A glutamine on one of the target's helices, surrounded by aromatic side chains of the starting nanobody, is the landmark of this binding site. The target is a bacterial putative zinc ribbon domain-containing protein, possibly just one domain of it. All structures here, and all verdicts on whether a mutation helps, harms or preserves binding, come from computation rather than measurement.

Target sequence: MDFQPPKGPFCQSCAMPLEKAEDAGTNADGCGSQEYCRFCFQGGAFTDPIISMEQMIARVSGIMVARLGMPEGQAGQIARTFVPRLKRWRTE

Starting nanobody: EVQLVESGGGVVQPGGSLRLSCAASGSIEKRYLMAWYRQAPGKQRELVALILYNGPPASADSVKGRFTISRVNAKDTVYLQMNSLRPEDTALYYCYMAAKVRGRPLNYWGQGTLVTVSS

Computed backbone of the complex, before any changes:
């Protein structure tokens, strides 16, 4: 039996891991989000609704440099590949 | 000690296929990212495909629809399936992993496996 893909293994706005209930953001009704982290999504709305995809790519890249110790160019390549495919940013 | 060992490189004709393997060994607490990179002569190393945490695979736009990264959960191995190969795909292909090892985030590279696409 194949396992279903994990729901929300990471935030669909910023790629933050969603491992614990407290990682999740909140819907308008106060229930935990299935797809977005607490830093990106509160009360059923994005906490920074005007941020562009390019700005999010830079933010994610910076976090990867700081948290994973990878060179800036590498982090940028990863973020530019991944962020546009997240639900918040993709056109489909 | 954590090590990544690539295999599966070789010489193939245009339009052909190859499957690269990367075996991870050692004591790994958590895998943040597994990826394939490539470096052609005179060019910078570029990302080819990745798996972030336990999420779905993603391929770079330059190889989208032709190259697919996969992982078998029963093994510490990732694969790169390369289809419809072109001469511009000729490069040294590296496996990369960002992981938590001994409580710290560490980055690991394999030695690389050479893929040559030539008639």
């Amino acid at each position: 039996m194949d396992f279903q893909p994990p729901k929300g293994p990471f935030c669909q706005s910023c790629a933050m891991p969603l491992e614990k209930a407290e990682d999740a953001g909140t819907n308008a009704d106060g229930c935990g989000s299935q797809e977005y982290c607490r830093f990106c999504f509160q009360g059923g709305a994005f906490t920074d609704p005007i941020i562009s995809m390019e700005q999010m790519i830079a933010r994610v890249s910076g976090i990867m440099v700081a948290r994973l110790g990878m060179p800036e160019g590498q982090a940028g390549q990863i973020a530019r590949t991944f962020v546009p495919r997240l639900k918040r940013w993709r056109t489909e | 000690e954590v090590q990544l060992v690539e295999s599966g490189g070789g010489v193939v004709q245009p339009g052909g296929s190859l499957r690269l393997s990367c075996a991870a060994s050692g004591s790994i607490e958590k895998r943040y990212l597994m990826a394939w990179y490539r470096q052609a002569p005179g060019k910078q190393r570029e990302l080819v495909a990745l798996i972030l945490y336990n999420g779905p695979p993603a391929s770079a736009d330059s190889v989208k629809g032709r190259f697919t990264i996969s992982r078998v959960n029963a093994k510490d191995t990732v694969y790169l399936q390369m289809n419809s190969l072109r001469p511009e795909d000729t490069a040294l292909y590296y496996c990369y992993m960002a992981a938590k090892v001994r409580g710290r985030p560490l980055n690991y590279w394999g030695q690389g496996t050479l893929v040559t696409v030539s008639s």

Numbering runs sequentially along each chain, not by an antibody scheme. Each trial mutates the template, the best binder so far, and is compared with it.

Will the target be bound less tightly after N54R?

Prediction: No, more tightly. In the binder's CDR2, Asn54 makes no lasting contact. Arginine reaches a target loop, hydrogen bonding to the backbone of Pro9 and Leu18 and resting against Pro9 and Glu19. Its length and hydrogen-bond donors probably suit these exposed carbonyls. N54R enters the template.

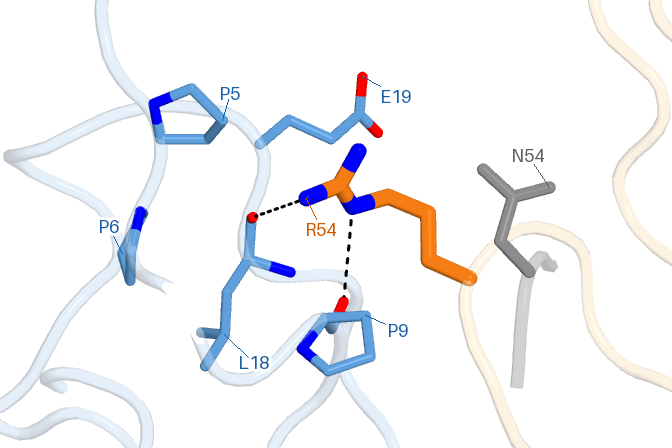
N54R near the target's Pro9, Leu18 and Glu19, with the old side chain gray, the new one orange and target residues blue. Only one of the repeated predictions is pictured each time, with dashes for its possible hydrogen bonds; the text follows the consensus of the predictions, so the two can differ.

How does L33F alter the way the binder recognises the target?

Prediction: Recognition worsens greatly. Leu33 in CDR1 lies against the target's Ile78, and phenylalanine touches Met70 as well. The added contact does not explain the loss, though a rigid ring may fit awkwardly here. Leucine stays.

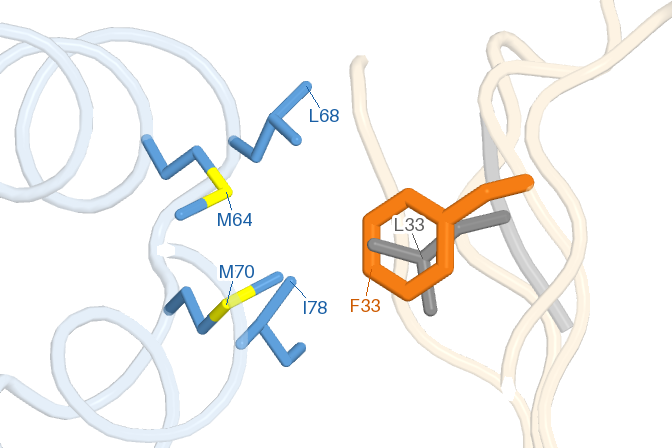
L33F beside the target's Met70 and Ile78.

In which direction does L33M/L50N/R54K shift affinity for the target?

Prediction: Steeply downward, with no reliable model of the complex. In the template, Leu50 of CDR2 covers the target's Ile78, Thr81 and Phe82, a largely nonpolar patch that should suit asparagine poorly. But the binder's Leu33 and Arg54 change too, so no single mutation can be blamed.

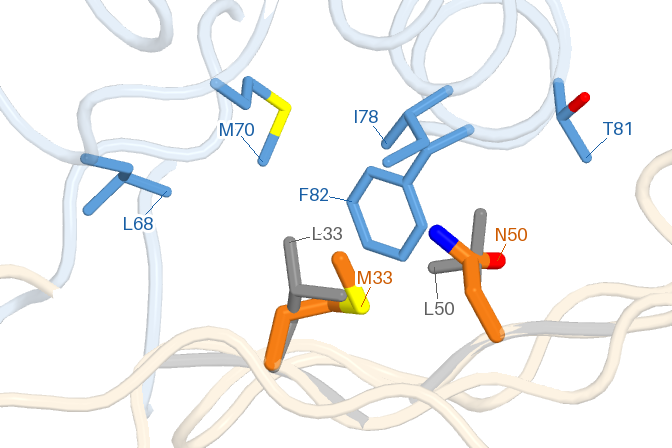
L33M and L50N, laid onto the template's pose, near the target's Ile78, Thr81 and Phe82.

What change in predicted affinity results from A98V?

Prediction: It holds steady. Ala98 in CDR3 only grazes the target's Met70, whereas valine settles against Leu68 and Met70. The binder's Leu33 also gains Met70, while its Pro105 loses Arg67. There seems to be room for valine but no clear reward, and the template keeps alanine.

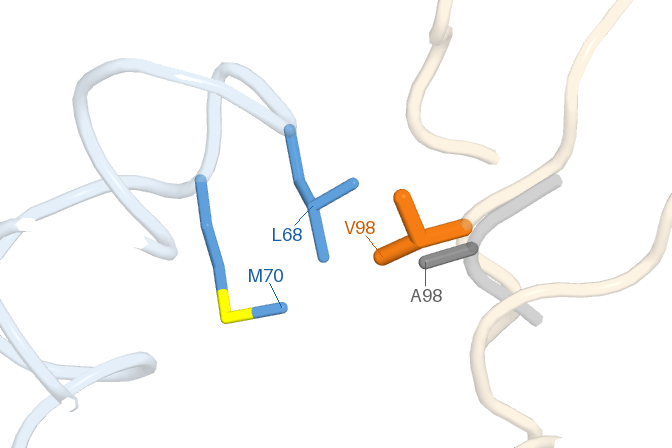
A98V beside the target's Leu68 and Met70.

Is the Y32Q variant better, worse or the same as the template at binding the target?

Prediction: About the same. Tyr32 in CDR1 leans on the target's Leu68, and glutamine does likewise, so this contact apparently needs no aromatic ring. Tyrosine remains.

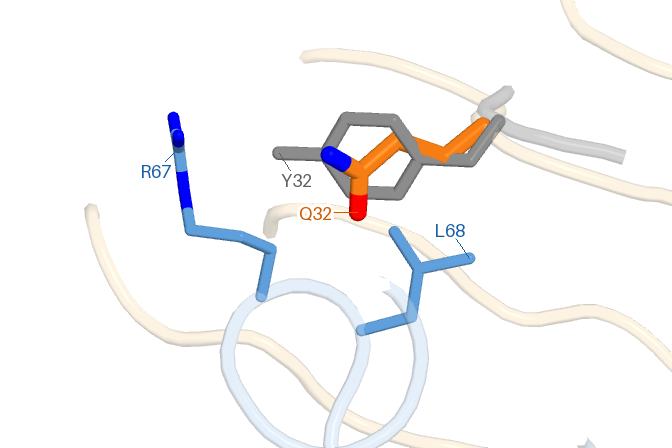
Y32Q next to the target's Arg67 and Leu68.

Is this binder improved by P105A?

Prediction: It appears not; little changes. Pro105 in CDR3 touches the target's Arg67 and Leu68, and alanine retains only Leu68. The Arg67 contact seems dispensable, but the mutation offers no advantage and is set aside.

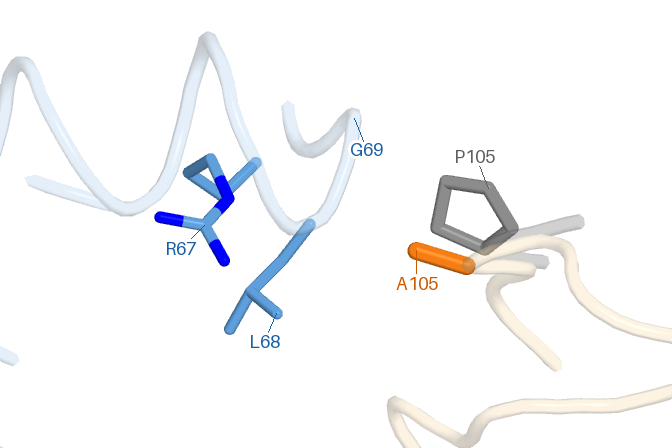
P105A near the target's Arg67, Leu68 and Gly69.

Will the target be bound less tightly after R54G?

Prediction: Yes, less tightly. Glycine merely brushes the target's Pro9, giving up arginine's hydrogen bonds to the Pro9 and Leu18 backbone and its contact with Glu19. Together with the first trial, this suggests that the binder needs a long side chain to reach that loop.

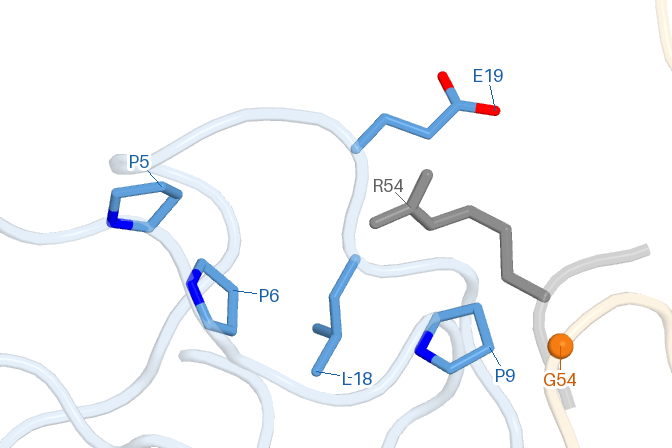
R54G near the target's Pro9, Leu18 and Glu19.

How does Y32H/G55A/N107D alter recognition of the target?

Prediction: Recognition worsens sharply, and the binder cannot be placed with confidence. In the template, Tyr32 rests on the target's Leu68, Gly55 skims Phe10, and Asn107 in CDR3 hydrogen bonds to the Leu68 backbone. Aspartate cannot ordinarily donate such a bond, which is one possible cause among these inseparable changes.

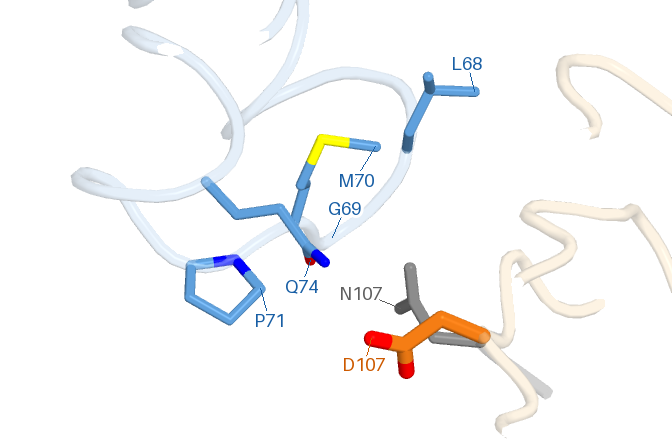
N107D near the target's Leu68, Gly69 and Gln74.

Which way does L52H shift affinity for the target?

Prediction: Far downward, leaving no trustworthy bound arrangement. Leu52 in CDR2 sits against the target's Phe82. Burying histidine's polar nitrogens on this hydrophobic surface is probably costly, and leucine is retained.

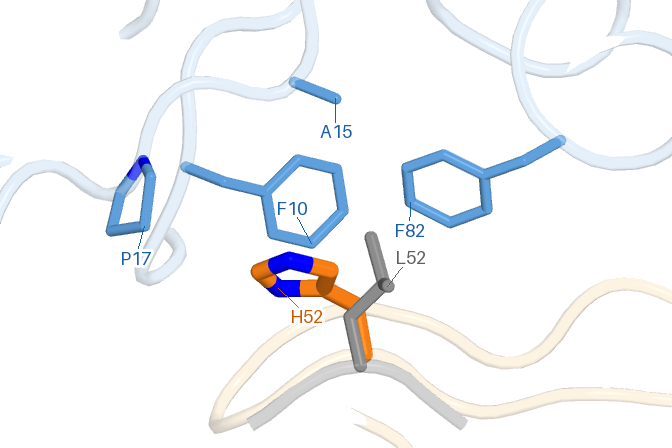
L52H among the target's Phe10, Ala15, Pro17 and Phe82.

What happens to predicted affinity with Y32K?

Prediction: It falls heavily, and the model settles on no convincing complex. The binder's Tyr32 contacts the target's Leu68, next to Arg67. Since neutral glutamine is tolerated here, lysine's positive charge near that arginine is a plausible culprit.

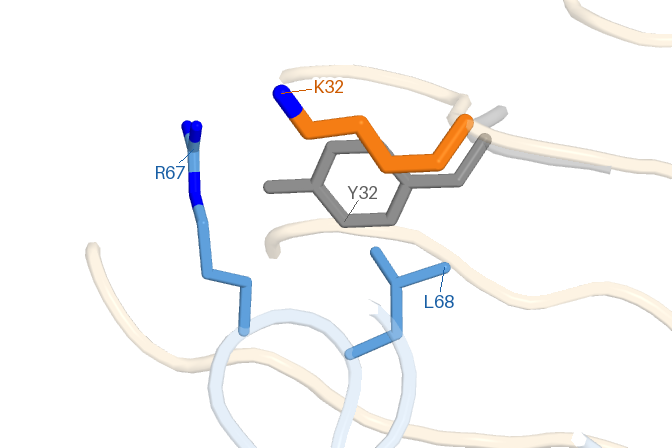
Y32K next to the target's Arg67 and Leu68.

Is the P57A/A98V/K100R variant better, worse or the same as the template?

Prediction: Better. Val98 presses on the target's Met70, which alanine only grazes. Positions 57 in CDR2 and 100 in CDR3 make no steady contact before or after. The binder's Pro56 gains the target's Ala15 and Phe82, while Pro105 loses Arg67 and Asn107 loses its bond to Leu68. Removing the neighbouring proline may let Pro56 settle, but A98V alone is neutral and the other mutations are not tested singly, so the credit belongs to the set. All three enter the template.

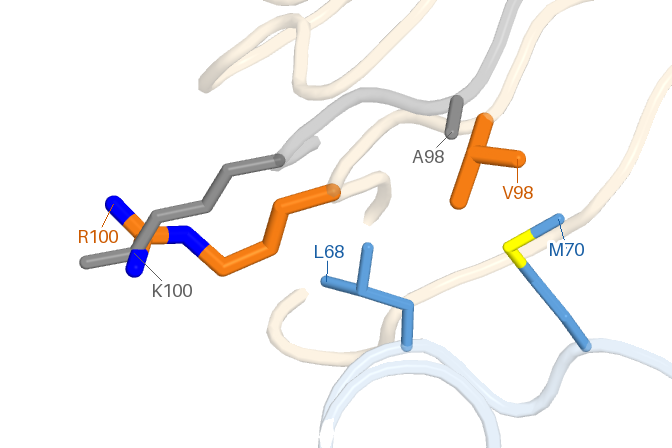
A98V and K100R, with the target's Leu68 and Met70.

Is this binder improved by Y96M?

Prediction: It appears not; binding worsens greatly, and no dependable docked structure emerges. Tyr96 in CDR3 lies against the target's Gln74, the landmark glutamine. Flexible methionine has neither the flat ring nor the hydroxyl that probably suit this amide.

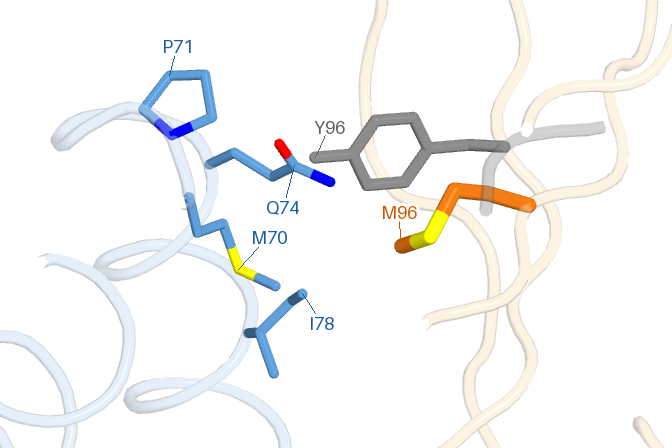
Y96M near the target's Met70, Gln74 and Ile78.

Will the target be bound less tightly after L52F?

Prediction: No, more tightly. Leucine reaches only the target's Phe82, while phenylalanine spans Met64, Ile78 and Phe82. The binder's Arg54 also gains a salt bridge to the target's Glu19. Given the result with histidine, this hollow seems to favor a ring that is large and nonpolar. L52F enters the template.

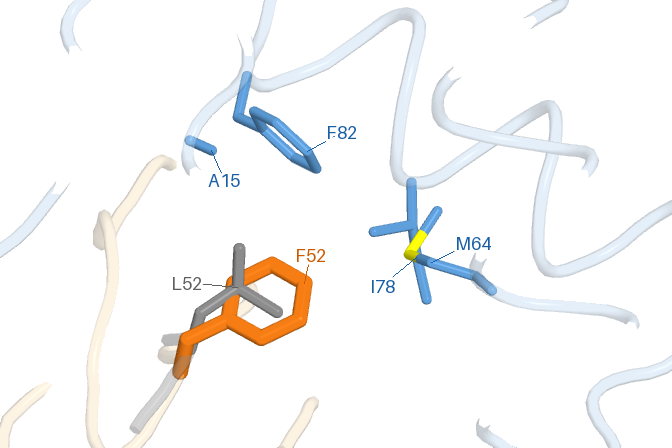
L52F among the target's Met64, Ile78 and Phe82.

How does F52L/Y96W/V98A alter recognition of the target?

Prediction: Recognition worsens markedly. Leu52 gives up the target's Met64 and Ile78, and Ala98 retreats to a glancing touch on Leu68 and Met70. Trp96 spreads over Met70, Gln74 and Ile78 but lacks the hydrogen bond that Tyr96 makes to Gln74 in this template. Undoing L52F probably contributes, although each mutation's share is unknown.

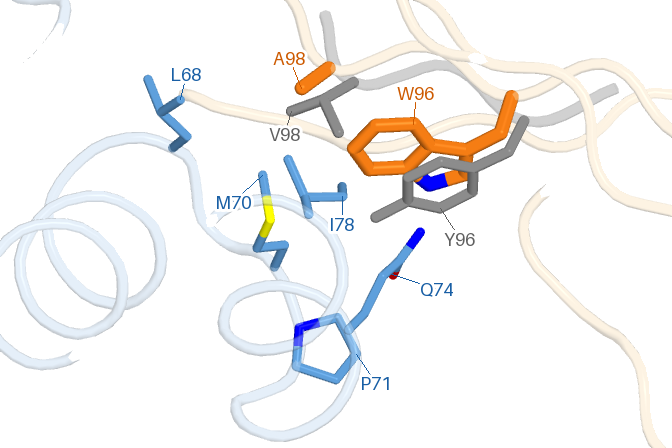
Y96W and V98A near the target's Leu68, Met70, Gln74 and Ile78.

In which direction does Y96T shift affinity for the target?

Prediction: Downward. Threonine has a hydroxyl but seems too short to replace Tyr96's packing and hydrogen bond with the target's Gln74. The binder's Asn107 switches from the Gly69 backbone to Gln74, and its Leu33 gains Ile78, perhaps softening the loss. Tyrosine stays.

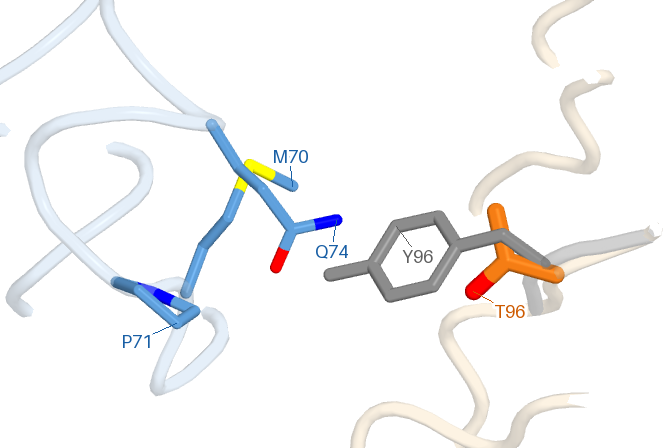
Y96T near the target's Met70, Pro71 and Gln74.

What change in predicted affinity follows Y32F?

Prediction: It holds steady. Phenylalanine meets the target's Leu68 just as tyrosine does, so the hydroxyl seems to add little. Tyrosine, glutamine and phenylalanine, all uncharged, serve about equally, and the template is unchanged.

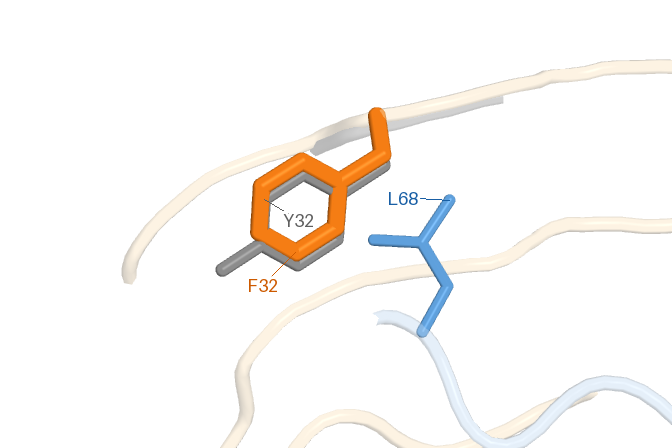
Y32F beside the target's Leu68.

Is the R100K/L106R/N107Q variant better, worse or the same as the template?

Prediction: About the same. CDR3 positions 100 and 106 stay clear of the target with either side chain. Gln107 keeps asparagine's hydrogen bond to the target's Gly69 backbone, as a similar amide might be expected to. These mutations are not carried forward.

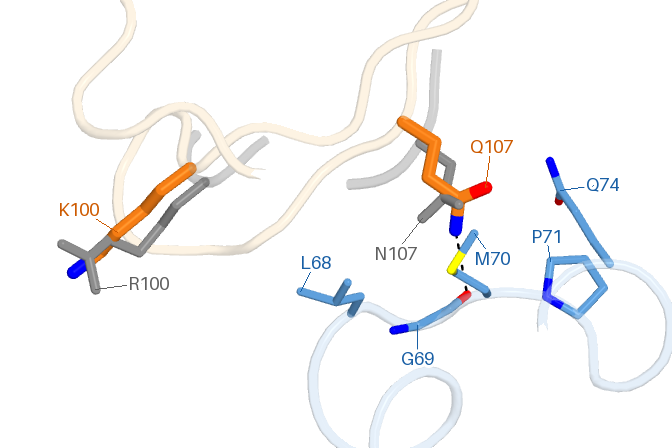
N107Q and R100K, with the target's Leu68, Gly69 and Gln74.

Is this binder improved by R54T/S59T/P105G?

Prediction: It appears not; binding worsens considerably. Thr54 touches the target's Pro9 but forfeits arginine's contact with Pro17 and salt bridge to Glu19. Thr59 in CDR2 preserves the backbone hydrogen bond to the target's Arg85, while Gly105 hardly reaches Leu68. The binder's Phe52 also loses Met64 and Ile78, and its Tyr37 loses a hydrogen bond to Gln74. Shortening position 54 is a likely contributor, as with R54G, but is not isolated here.

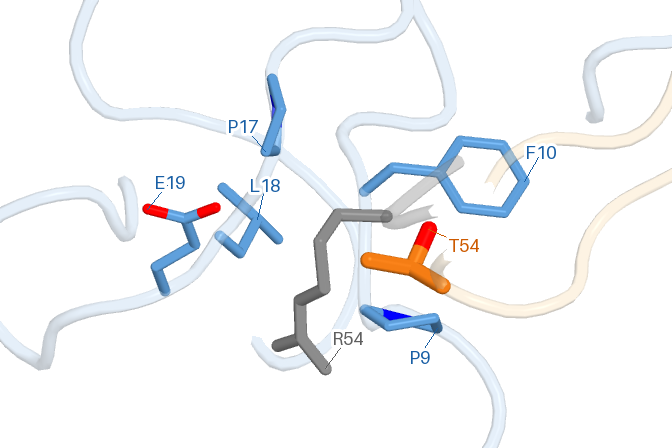
R54T near the target's Pro9, Pro17 and Glu19.

Will the target be bound less tightly after L33W/G55K/Y96L?

Prediction: Yes, far less tightly, and the binder's placement becomes uncertain. In the template, Leu33 lightly touches the target's Met70 and Ile78, Gly55 skims Phe10, and Tyr96 engages Gln74. The variant enlarges the first two and removes the tyrosine. Earlier trials cast suspicion on positions 33 and 96, but the effects cannot be separated.

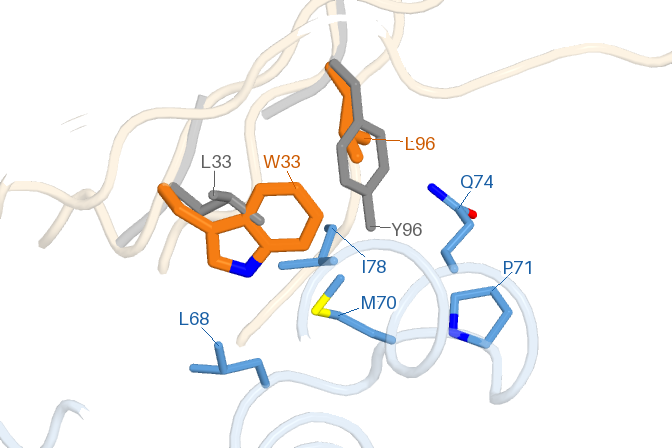
L33W and Y96L, laid onto the template's pose, near the target's Met70, Gln74 and Ile78.

The best design overall carries L52F/N54R/P57A/A98V/K100R. It is predicted to bind far better than the starting nanobody, with a confidently modelled interface.

Final nanobody: EVQLVESGGGVVQPGGSLRLSCAASGSIEKRYLMAWYRQAPGKQRELVALIFYRGPAASADSVKGRFTISRVNAKDTVYLQMNSLRPEDTALYYCYMVARVRGRPLNYWGQGTLVTVSS

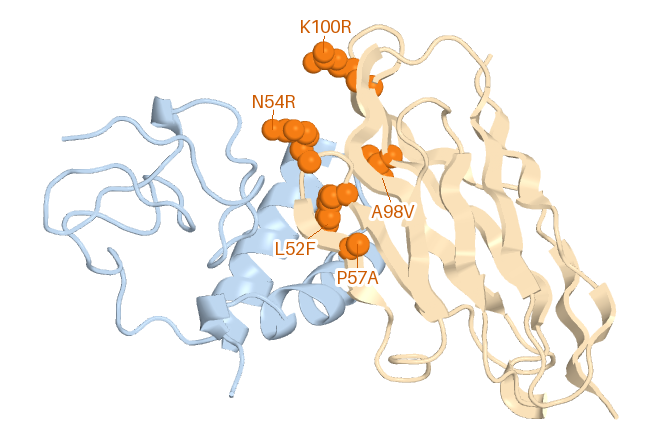
The final complex, with the target pale blue, the binder pale orange and the side chains that differ from the start as orange spheres.

What does this target want from a binder? The predictions favor nonpolar cover for its helical face, with the binder's Phe52 against Met64, Ile78 and Phe82, and Leu47, Leu50 and Pro56 covering the surface nearby. They favor a long arginine at binder position 54, reaching the target's Pro17 and Glu19, and tyrosine at 96, packing and hydrogen bonding with Gln74. The binder's framework supports these contacts in the model, with Tyr37 and Trp109 at the target's Gln74 and Asp61 paired with Arg85, although no trial mutates them.

Around the target's Leu68 and Gly69 there is more freedom. The binder accepts tyrosine, phenylalanine or glutamine at 32, alanine or valine at 98, proline or alanine at 105, and apparently either amide at 107. The predictions argue against lysine at 32, phenylalanine at 33, histidine at 52, a short side chain at 54, and giving up tyrosine at 96.